The target was a GCN5-like N-acetyltransferase from an unclassified Actinoplanes.

Target sequence: MTSSEFDSVVDTAFADYLTARVAGGVIRQEDAAADIQQQRKQYLPDGVATEHMLLYIGEADGERIGWIWLALPGGANHPDTAWVYFVVVDDAHRGKGYGRGLMLAAERELVQRGVRRLGLNVFGANETAIRLYERLGYQVVTQQMTKPLIG

Starting nanobody, numbered sequentially along the chain: QVQLQESGGGLVQPGGSLRLSCAASGFTISDYIMGWFRQAPGKEREFVAASNQNAGTTNYADSVKGRFTISTDNAKNTVYLQMNSLNSGDTAVYYCAAISPEYLYFPFVRGGIYWGQGTQVTVSS

The predicted pose of the binder on its target:
């Protein structure tokens, strides 16, 4: 992964997060660049070489189709479970089964590294992603549920 | 299925007013941060306004503060954007968004934002 690819990946990984934080009033829109740098320092202090973090470009037929960010077990991470932080199919390549392909490739890489368990989070309203993960054999471990008390 | 349907866009003269509506289905708008964004030709999508009912807050971009007002009608499951004192800089496609409040606390999830299809607002003399 090149330095330019790394910067693009970081911006993409936090784009929706920045949108939510701006809309929620946590940061101002003009402060978005500083917020990305703070997130980068927190989660990727050594950039692409950060210990226990794997950032990979996905390719099909020599073309970039997306990317994935995995957190390995150990260090400050969960001691025995890897996590999918992000899995992204580039817009031009959506709807072609590449999301499944990225997940399966990540699973193979983790198995080669001796990882026994892979976790992820998904929003309950994201039915498409939930169906994909269910077909891949992921099972619900916990659920966050809420109820509005003021109508 | 989560769906957002914007309406109310159109052509308006400078200094005029317009009200956009965003009808939501498949979820309850009070559970989400409901927001408006806009994208002018050749520019990136930018934040306009948001309402977080659970926090009791509203939030505006500096460029629209004092001119635009976001509001909600929970009974109709609908969000509005009242746009007053419009100028040519407000010409854009306006998008409604439903944003999971959990994004404020946890960045390692995709798919927590649902977007409408957009409605065109054109301010011309």
């Amino acid at each position: 992964m090149t330095s330019s690819e790394f910067d693009s990946v970081v911006d993409t990984a936090f784009a929706d997060y920045l949108t939510a934080r701006v809309a929620g009033g946590v940061i101002r829109q003009e402060d978005a660049a500083a917020d990305i740098q703070q997130q980068r320092k927190q989660y990727l202090p050594d950039g692409v070489a950060t210990e226990h973090m794997l950032l990979y470009i996905g390719e099909a037929d020599g073309e970039r189709i997306g990317w994935i960010w995995l957190a390995l077990p150990g260090g400050a991470n969960h001691p025995d479970t890897a996590w999918v932080y992000f899995v992204v199919v580039d817009d031009a390549h959506r709807g072609k089964g590449y999301g499944r392909g990225l997940m399966l490739a990540a699973e193979r890489e983790l198995v080669q590294r001796g990882v026994r368990r892979l976790g992820l989070n998904v929003f309950g309203a994201n039915e498409t992603a939930i169906r994909l993960y269910e077909r891949l054999g992921y099972q619900v471990v916990t659920q966050q549920m809420t109820k509005p008390l003021i109508g | 299925q989560v769906q957002l349907q914007e309406s109310g866009g159109g052509l308006v003269q400078p200094g005029g007013s317009l009200r956009l509506s965003c009808a939501a289905s498949g979820f309850t708008i009070s559970d989400y941060i409901m927001g408006w964004f806009r994208q002018a030709p050749g520019k990136e999508r930018e934040f306009v306004a948001a309402s977080n009912q659970n926090a009791g807050t509203t939030n505006y971009a500096d460029s629209v503060k004092g001119r635009f007002t976001i509001s909600t009608d929970n009974a109709k499951n609908t969000v509005y954007l009242q746009m007053n004192s419009l100028n040519s800089g407000d010409t854009a496609v306006y998008y409604c968004a439903a944003i999971s409040p959990e994004y404020l606390y946890f960045p390692f999830v995709r798919g927590g934002i649902y977007w409408g299809q957009g409605t065109q607002v054109t301010v011309s003399s």

All structures and binding outcomes described here were computed rather than measured.

## Mutant 1: Y105F+I113V

Both changes lay in the binder's CDR3 loop, where Tyr105 grazed target Tyr17 and Ile113 rested against target Asp16 and Thr19. The pair was predicted to destabilize the complex, so the starting design remained the reference, meaning the best design so far. The new side chains kept the same partners, but binder Phe106 and Tyr114 lost their packing against target Asn121 and Ala125, respectively, suggesting that the loop had settled differently.

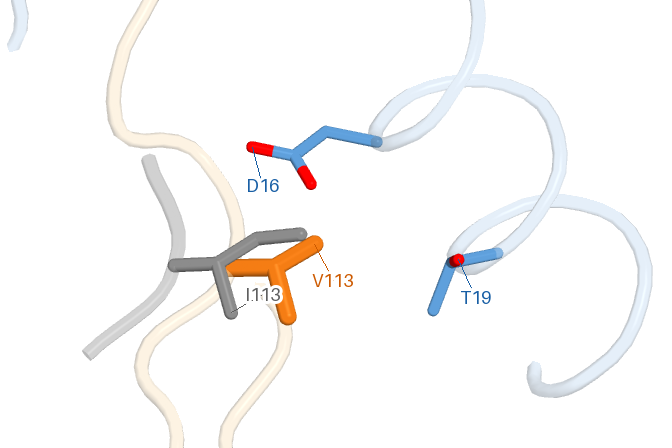
I113V beside target Asp16 and Thr19, with the old side chain gray, the new one orange and target residues blue. Dashes in these pictures mark polar contacts in a single prediction; some don't hold up in repeat predictions, and the text doesn't count them.

## Mutant 2: V109P+R110N+G112D

In CDR3, Val109 lay along target Asn121, Val122 and Phe123, and Gly112 brushed the same phenylalanine. Binder Arg110 touched target Phe86, close to the like charge of target Arg94. These changes were predicted to destabilize the complex and were dropped. No reliable binding pose emerged, leaving the cause unclear.

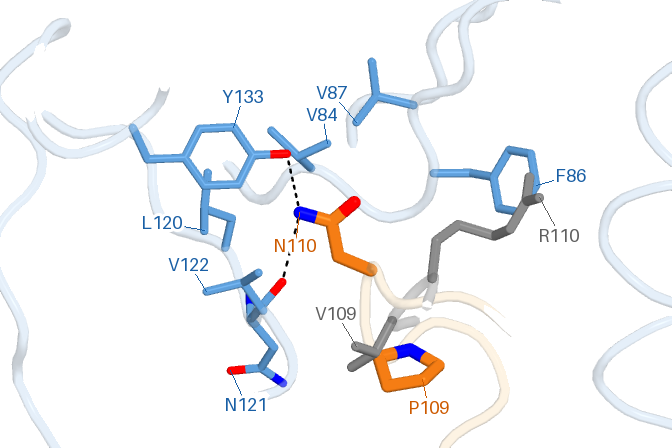
R110N and V109P near target Phe86, Asn121, Val122 and Tyr133.

## Mutant 3: S100H+F108T+R110Q

CDR3 Ser100 touched target Phe123, while Phe108 sat among the target aromatics Tyr43, Trp69, Tyr85 and Phe86. Binder Arg110 lay on target Phe86, near Arg94. Predicted to stabilize the complex, this mutant became the reference.

Binder His100 kept its predecessor's contact, and Thr108 gave up only target Trp69. Binder Gln110 formed backbone-to-backbone hydrogen bonds with target Asn121 and Phe123, packed against Val122 and Tyr133, and hydrogen-bonded to that tyrosine. Trading charge repulsion for hydrogen bonds probably helped, although none of the changes was tested alone.

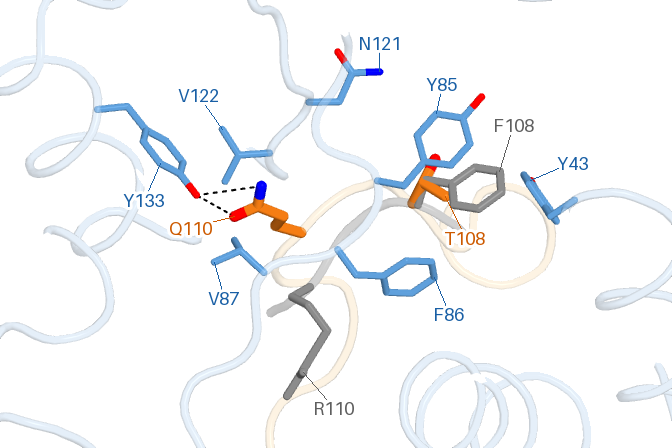
R110Q and F108T among target Tyr43, Tyr85, Phe86, Asn121 and Tyr133.

## Mutant 4: D31P+G111N

Asp31 in CDR1 skimmed target Pro148, and Gly111 in CDR3 lightly touched target Phe123 and Asn126. The changes were predicted to destabilize the complex strongly. Binder Asn111 gained a hydrogen bond to target Asn126, but neighboring Gln110 lost its packing against target Tyr133. The added side chain may have disturbed its neighbor, though the proline could also have contributed.

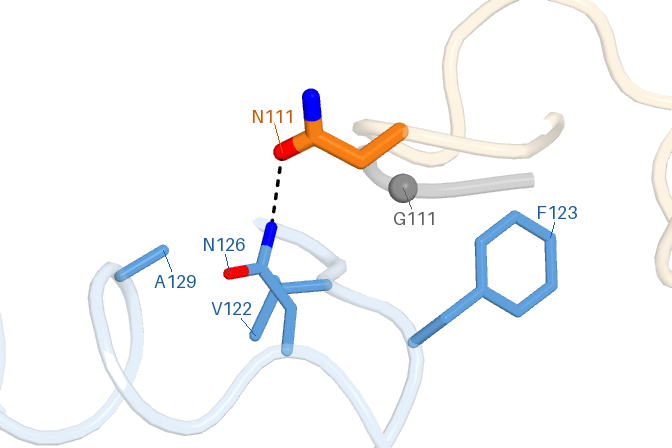
G111N beside target Val122, Phe123, Asn126 and Ala129.

## Mutant 5: G111P

Binder Gly111, beside target Phe123 and Asn126, was now changed alone. Proline was predicted to destabilize the complex greatly, and no dependable pose was found. Glycine takes little room and permits backbone angles that proline forbids, so the loop probably needed its small size or its flexibility.

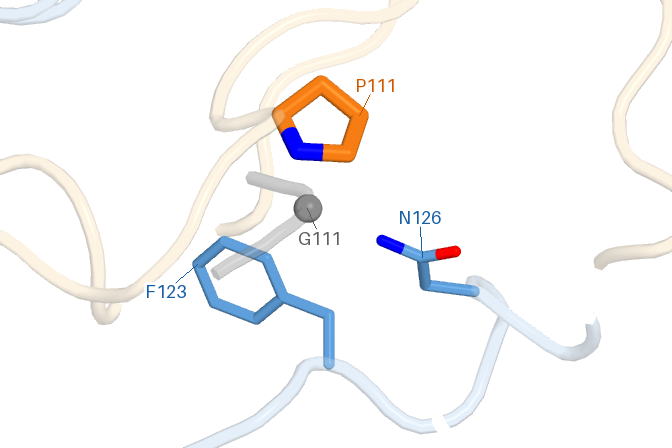
G111P beside target Phe123 and Asn126.

## Mutant 6: L104N

Leu104 in CDR3 nestled against target Ala20, Gly24 and Val26, while its backbone hydrogen-bonded to target Tyr17 and Arg21. This single change was predicted to destabilize the complex severely. The mutant could not be placed with confidence. Asparagine is close to leucine in size but polar, so it likely suited this nonpolar patch poorly.

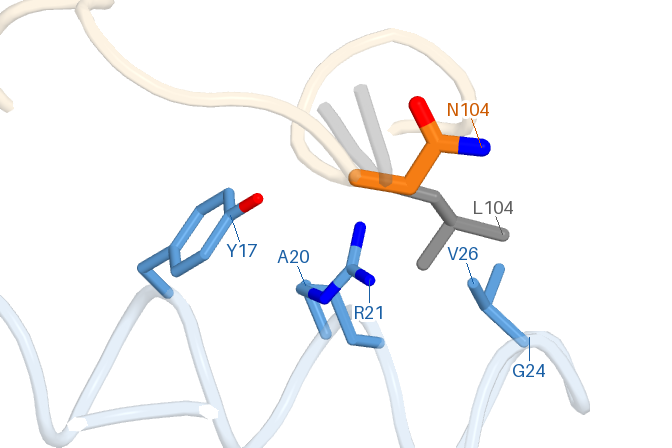
L104N among target Tyr17, Ala20, Arg21, Gly24 and Val26.

## Mutant 7: G112S

CDR3 Gly112 made only glancing contact with target Phe123. Serine here was predicted to destabilize the complex markedly. It grazed target Asp16 instead, and binder Tyr103 lost its hydrogen bond to the backbone of target Tyr17. Even a small side chain apparently rearranged the loop, at a cost that new packing elsewhere did not repay.

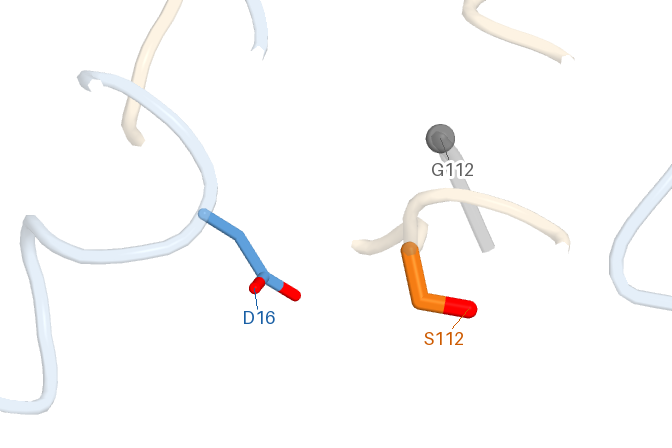
G112S near target Asp16, with the old binder laid onto the new pose.

## Mutant 8: N54F+P107I

Asn54 in CDR2 just reached target Pro148 and Ile150, while Pro107 in CDR3 sat against target Phe14, Tyr17 and Tyr43. Together the changes were predicted to destabilize the complex greatly. Binder Phe54 found no lasting partner. Ile107 kept the proline's contacts and added target Phe86, yet binder Tyr103 lost its packing against target Asp16 and its hydrogen bond to Tyr17. Proline's rigidity may have mattered more than extra contact.

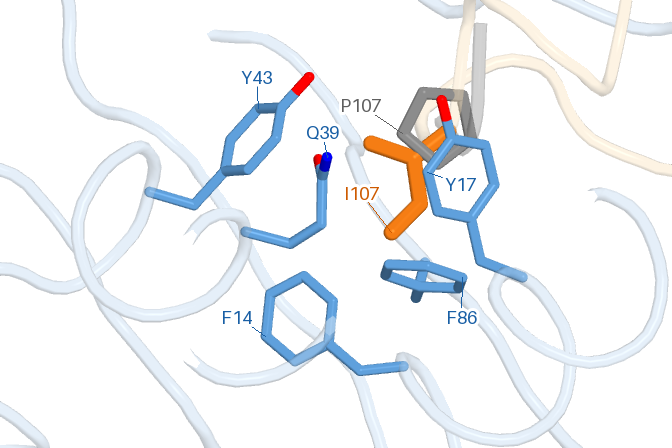
P107I among target Phe14, Tyr17, Tyr43 and Phe86.

## Mutant 9: N59T+P107Y

CDR2 Asn59 hydrogen-bonded to the backbone of target Val22, and binder Pro107 occupied the aromatic patch of target Phe14, Tyr17 and Tyr43. This pair was predicted to destabilize the complex sharply. Without a trustworthy pose, a lost hydrogen bond and an oversized tyrosine both remained possible causes.

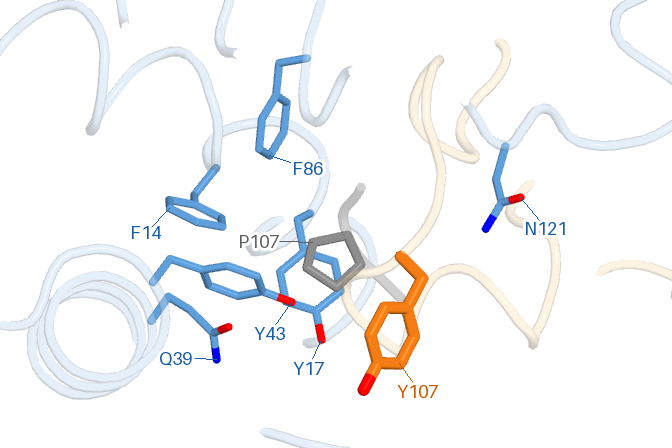
P107Y laid onto the reference pose, near target Phe14, Tyr17, Tyr43 and Phe86.

## Mutant 10: I33V+L104P+Y114T

CDR1 Ile33 brushed target Ala23 and Gly24. In CDR3, Leu104 covered target Ala20, Gly24 and Val26, and Tyr114 hydrogen-bonded to the backbone of target Asn126. The combination was predicted to destabilize the complex severely, and its pose was uncertain. Given L104N, losing the leucine was a plausible cause, and proline also lacks a backbone hydrogen-bond donor.

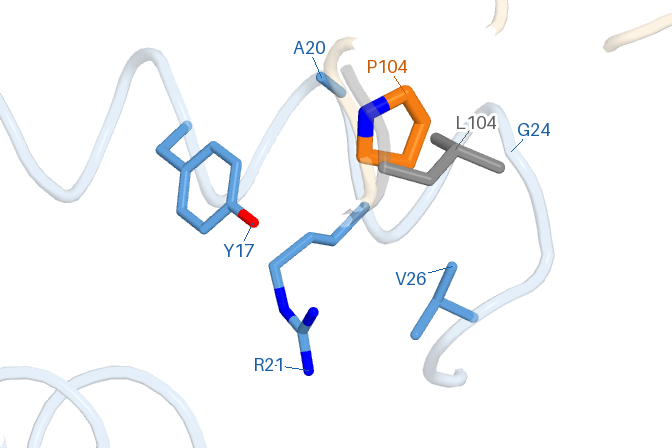
L104P among target Tyr17, Ala20, Arg21, Gly24 and Val26.

## Mutant 11: E102D

CDR3 Glu102 leaned on target Phe123. Shortening it by one methylene group was predicted to stabilize the complex, and the change joined the reference. Binder Asp102 kept that packing and added a hydrogen bond to target Gln144. The shorter side chain probably placed the same charged group in a better position.

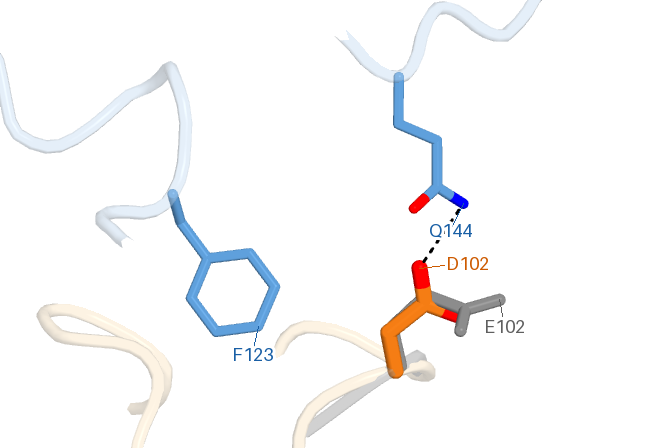
E102D beside target Phe123 and Gln144.

## Mutant 12: I33F+F106L

CDR1 Ile33 skimmed target Ala23 and Gly24, and CDR3 Phe106 grazed target Tyr17. The two changes were predicted to destabilize the complex. Binder Phe33 now packed against target Gly24, and Leu106 still grazed the tyrosine, so the contacts did not explain the result.

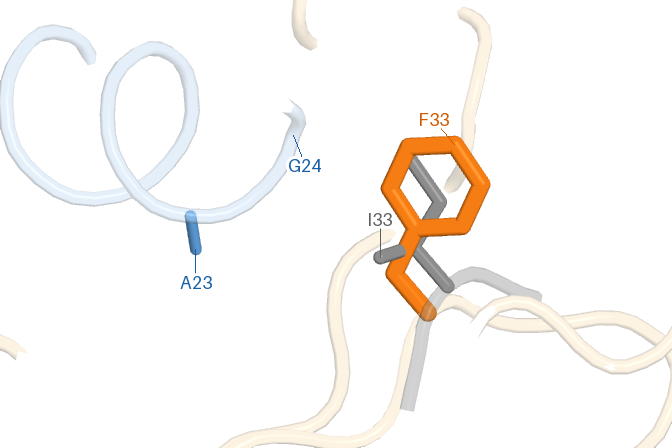
I33F beside target Ala23 and Gly24.

## Mutant 13: Y32A+G111L

CDR1 Tyr32 lightly touched target Ala125, as CDR3 Gly111 did target Phe123 and Asn126. Replacing both was predicted to destabilize the complex strongly. The new side chains made only faint contacts, binder Asp102 lost its hydrogen bond to target Gln144, and binder Tyr103 and Thr108 each lost some packing. As in the earlier Gly111 mutants, a side chain here probably distorted the loop, though Y32A was not tested separately.

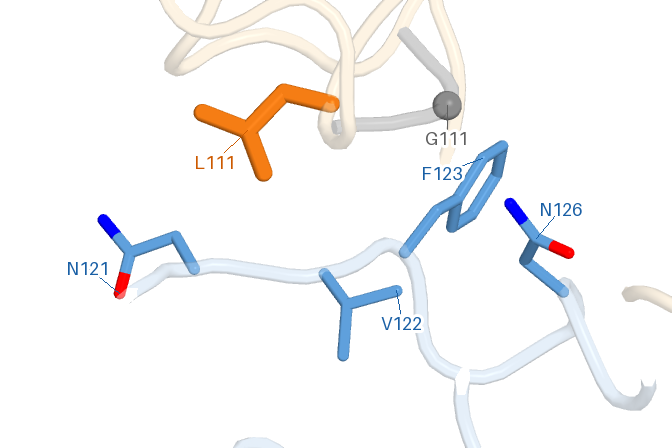
G111L near target Asn121, Val122, Phe123 and Asn126.

## Mutant 14: P107L+Q110Y

Binder Pro107 lay against target Phe14, Tyr17 and Tyr43, while binder Gln110 hydrogen-bonded to target Asn121, Phe123 and Tyr133. These changes were predicted to destabilize the complex greatly. In the mutant, Leu107 touched target Tyr17 and Trp69, and Tyr110 rested on target Val87 with none of the glutamine's hydrogen bonds. Losing either those bonds or the proline's constraint could have been responsible.

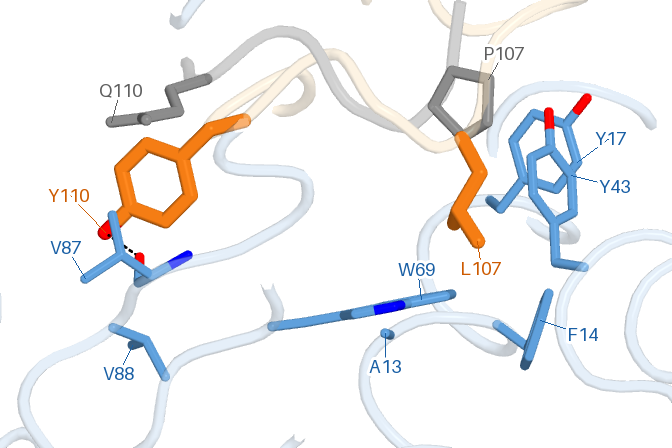
Q110Y and P107L among target Phe14, Tyr17, Tyr43, Trp69 and Val87.

## Mutant 15: D31N+L104Y+T108N

CDR1 Asp31 brushed target Pro148. In CDR3, Leu104 fitted against target Ala20, Arg21, Gly24 and Val26, and Thr108 against target Tyr43, Tyr85 and Phe86. The trio was predicted to destabilize the complex severely and gave no reliable pose. Tyrosine may have been too bulky for the leucine's site, but its effect could not be separated from the others.

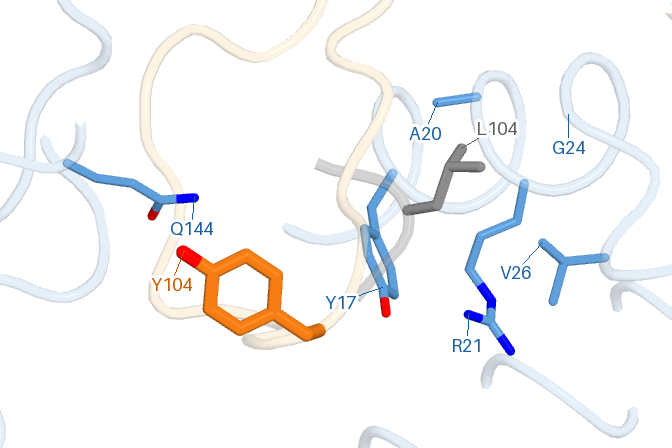
L104Y laid onto the reference pose, near target Ala20, Arg21, Gly24 and Val26.

## Mutant 16: V109Y+I113L

In CDR3, Val109 contacted target Asn121, Val122 and Phe123, and Ile113 touched target Asp16. This pair was predicted to stabilize the complex and was carried forward. Binder Tyr109 packed against target Asn121 and Phe123, Leu113 reached target Thr19 as well as Asp16, and binder Gln110 gained a backbone hydrogen bond to target Asn126. The loop seemingly sat more snugly, through either change or both.

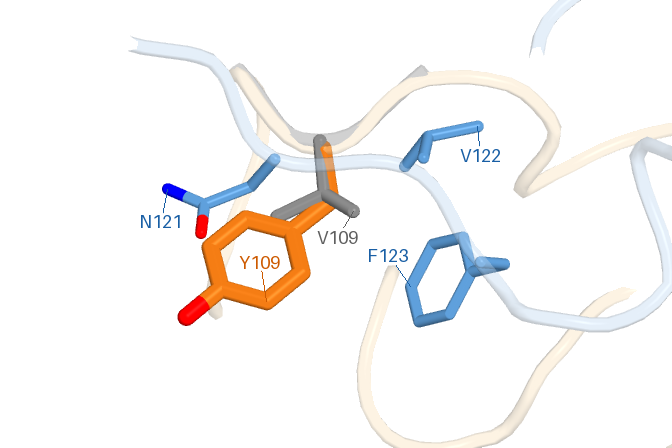
V109Y beside target Asn121, Val122 and Phe123.

## Mutant 17: H100S+Q110S

Binder His100 lay on target Phe123, and binder Gln110 hydrogen-bonded to target Asn121, Phe123, Asn126 and Tyr133. The two serines were predicted to destabilize the complex sharply. The pose shifted, and although Ser100 still touched target Phe123, Ser110 bonded only to the backbone of target Val87. Serine was probably too short to sustain the glutamine's network, though H100S may have added to the loss.

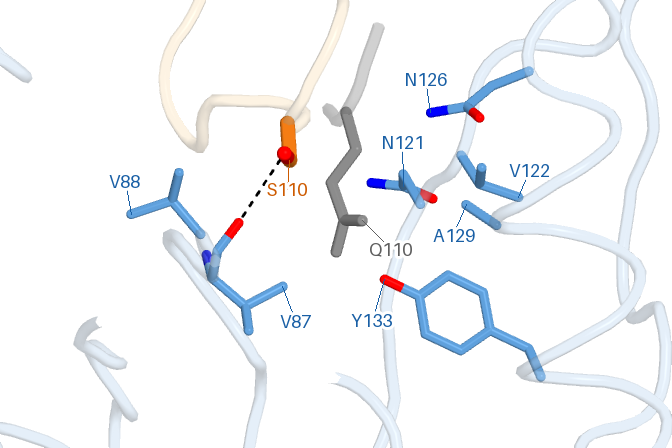
Q110S among target Val87, Asn121, Val122, Asn126 and Tyr133.

## Mutant 18: I29F+N54A

Neither Ile29 in CDR1 nor Asn54 in CDR2 made persistent contact with the target in the reference. Changing them was predicted to stabilize the complex, and both changes were kept. The new residues also lacked steady partners, but binder Thr28 now packed against target Pro148. The effect was possibly indirect, through loop shape.

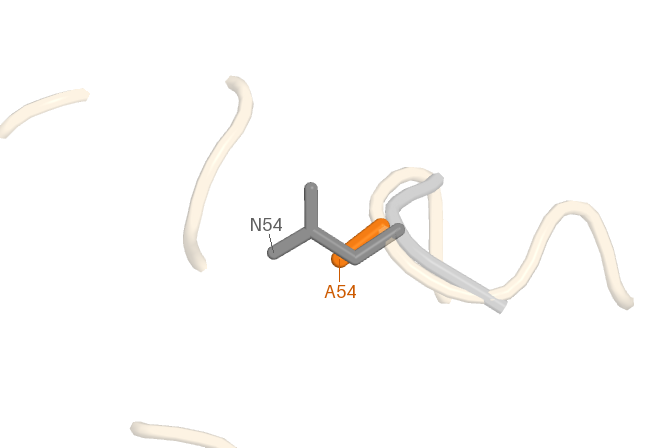
N54A, with no target residue close enough to be drawn.

## What the predictions favored

The best design carried I29F+N54A+S100H+E102D+F108T+V109Y+R110Q+I113L, which together were predicted to stabilize the complex greatly relative to the start.

Final sequence: QVQLQESGGGLVQPGGSLRLSCAASGFTFSDYIMGWFRQAPGKEREFVAASNQAAGTTNYADSVKGRFTISTDNAKNTVYLQMNSLNSGDTAVYYCAAIHPDYLYFPTYQGGLYWGQGTQVTVSS

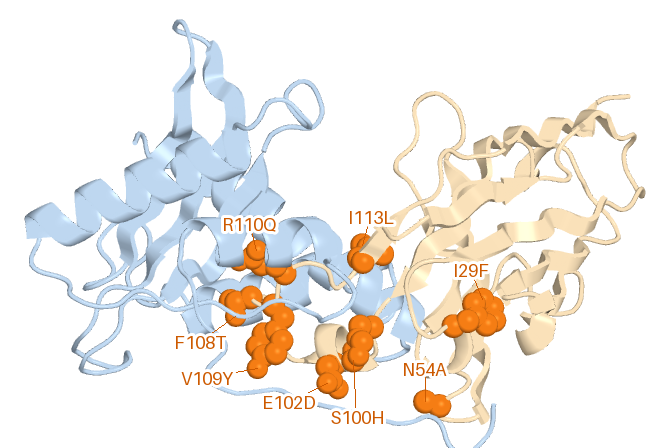
The whole final complex, with the target pale blue, the binder pale orange and side chains that differ from the start as orange spheres.

CDR3 carried most of the modelled interface, supported by binder Phe37, Phe47, Ala50, Asn59 and Trp115 along the target helix bearing Thr19, Val22 and Ala23. The predictions favored nonpolar Leu104 at the end of that helix, rigid Pro107 against the target's aromatics, and neutral Gln110 bonding to target Tyr133 and the nearby loop. They also favored short, acidic Asp102 facing target Gln144. Binder His100 and Tyr109 on target Phe123, small Thr108 and aliphatic Leu113 were favored only in combinations.

The changes to avoid, by these predictions, were side chains at binder Gly111 or Gly112, a polar replacement for Leu104 and, less certainly, other substitutions of Leu104, Pro107 or Gln110. A new local contact seldom helped when the rest of CDR3 lost its own.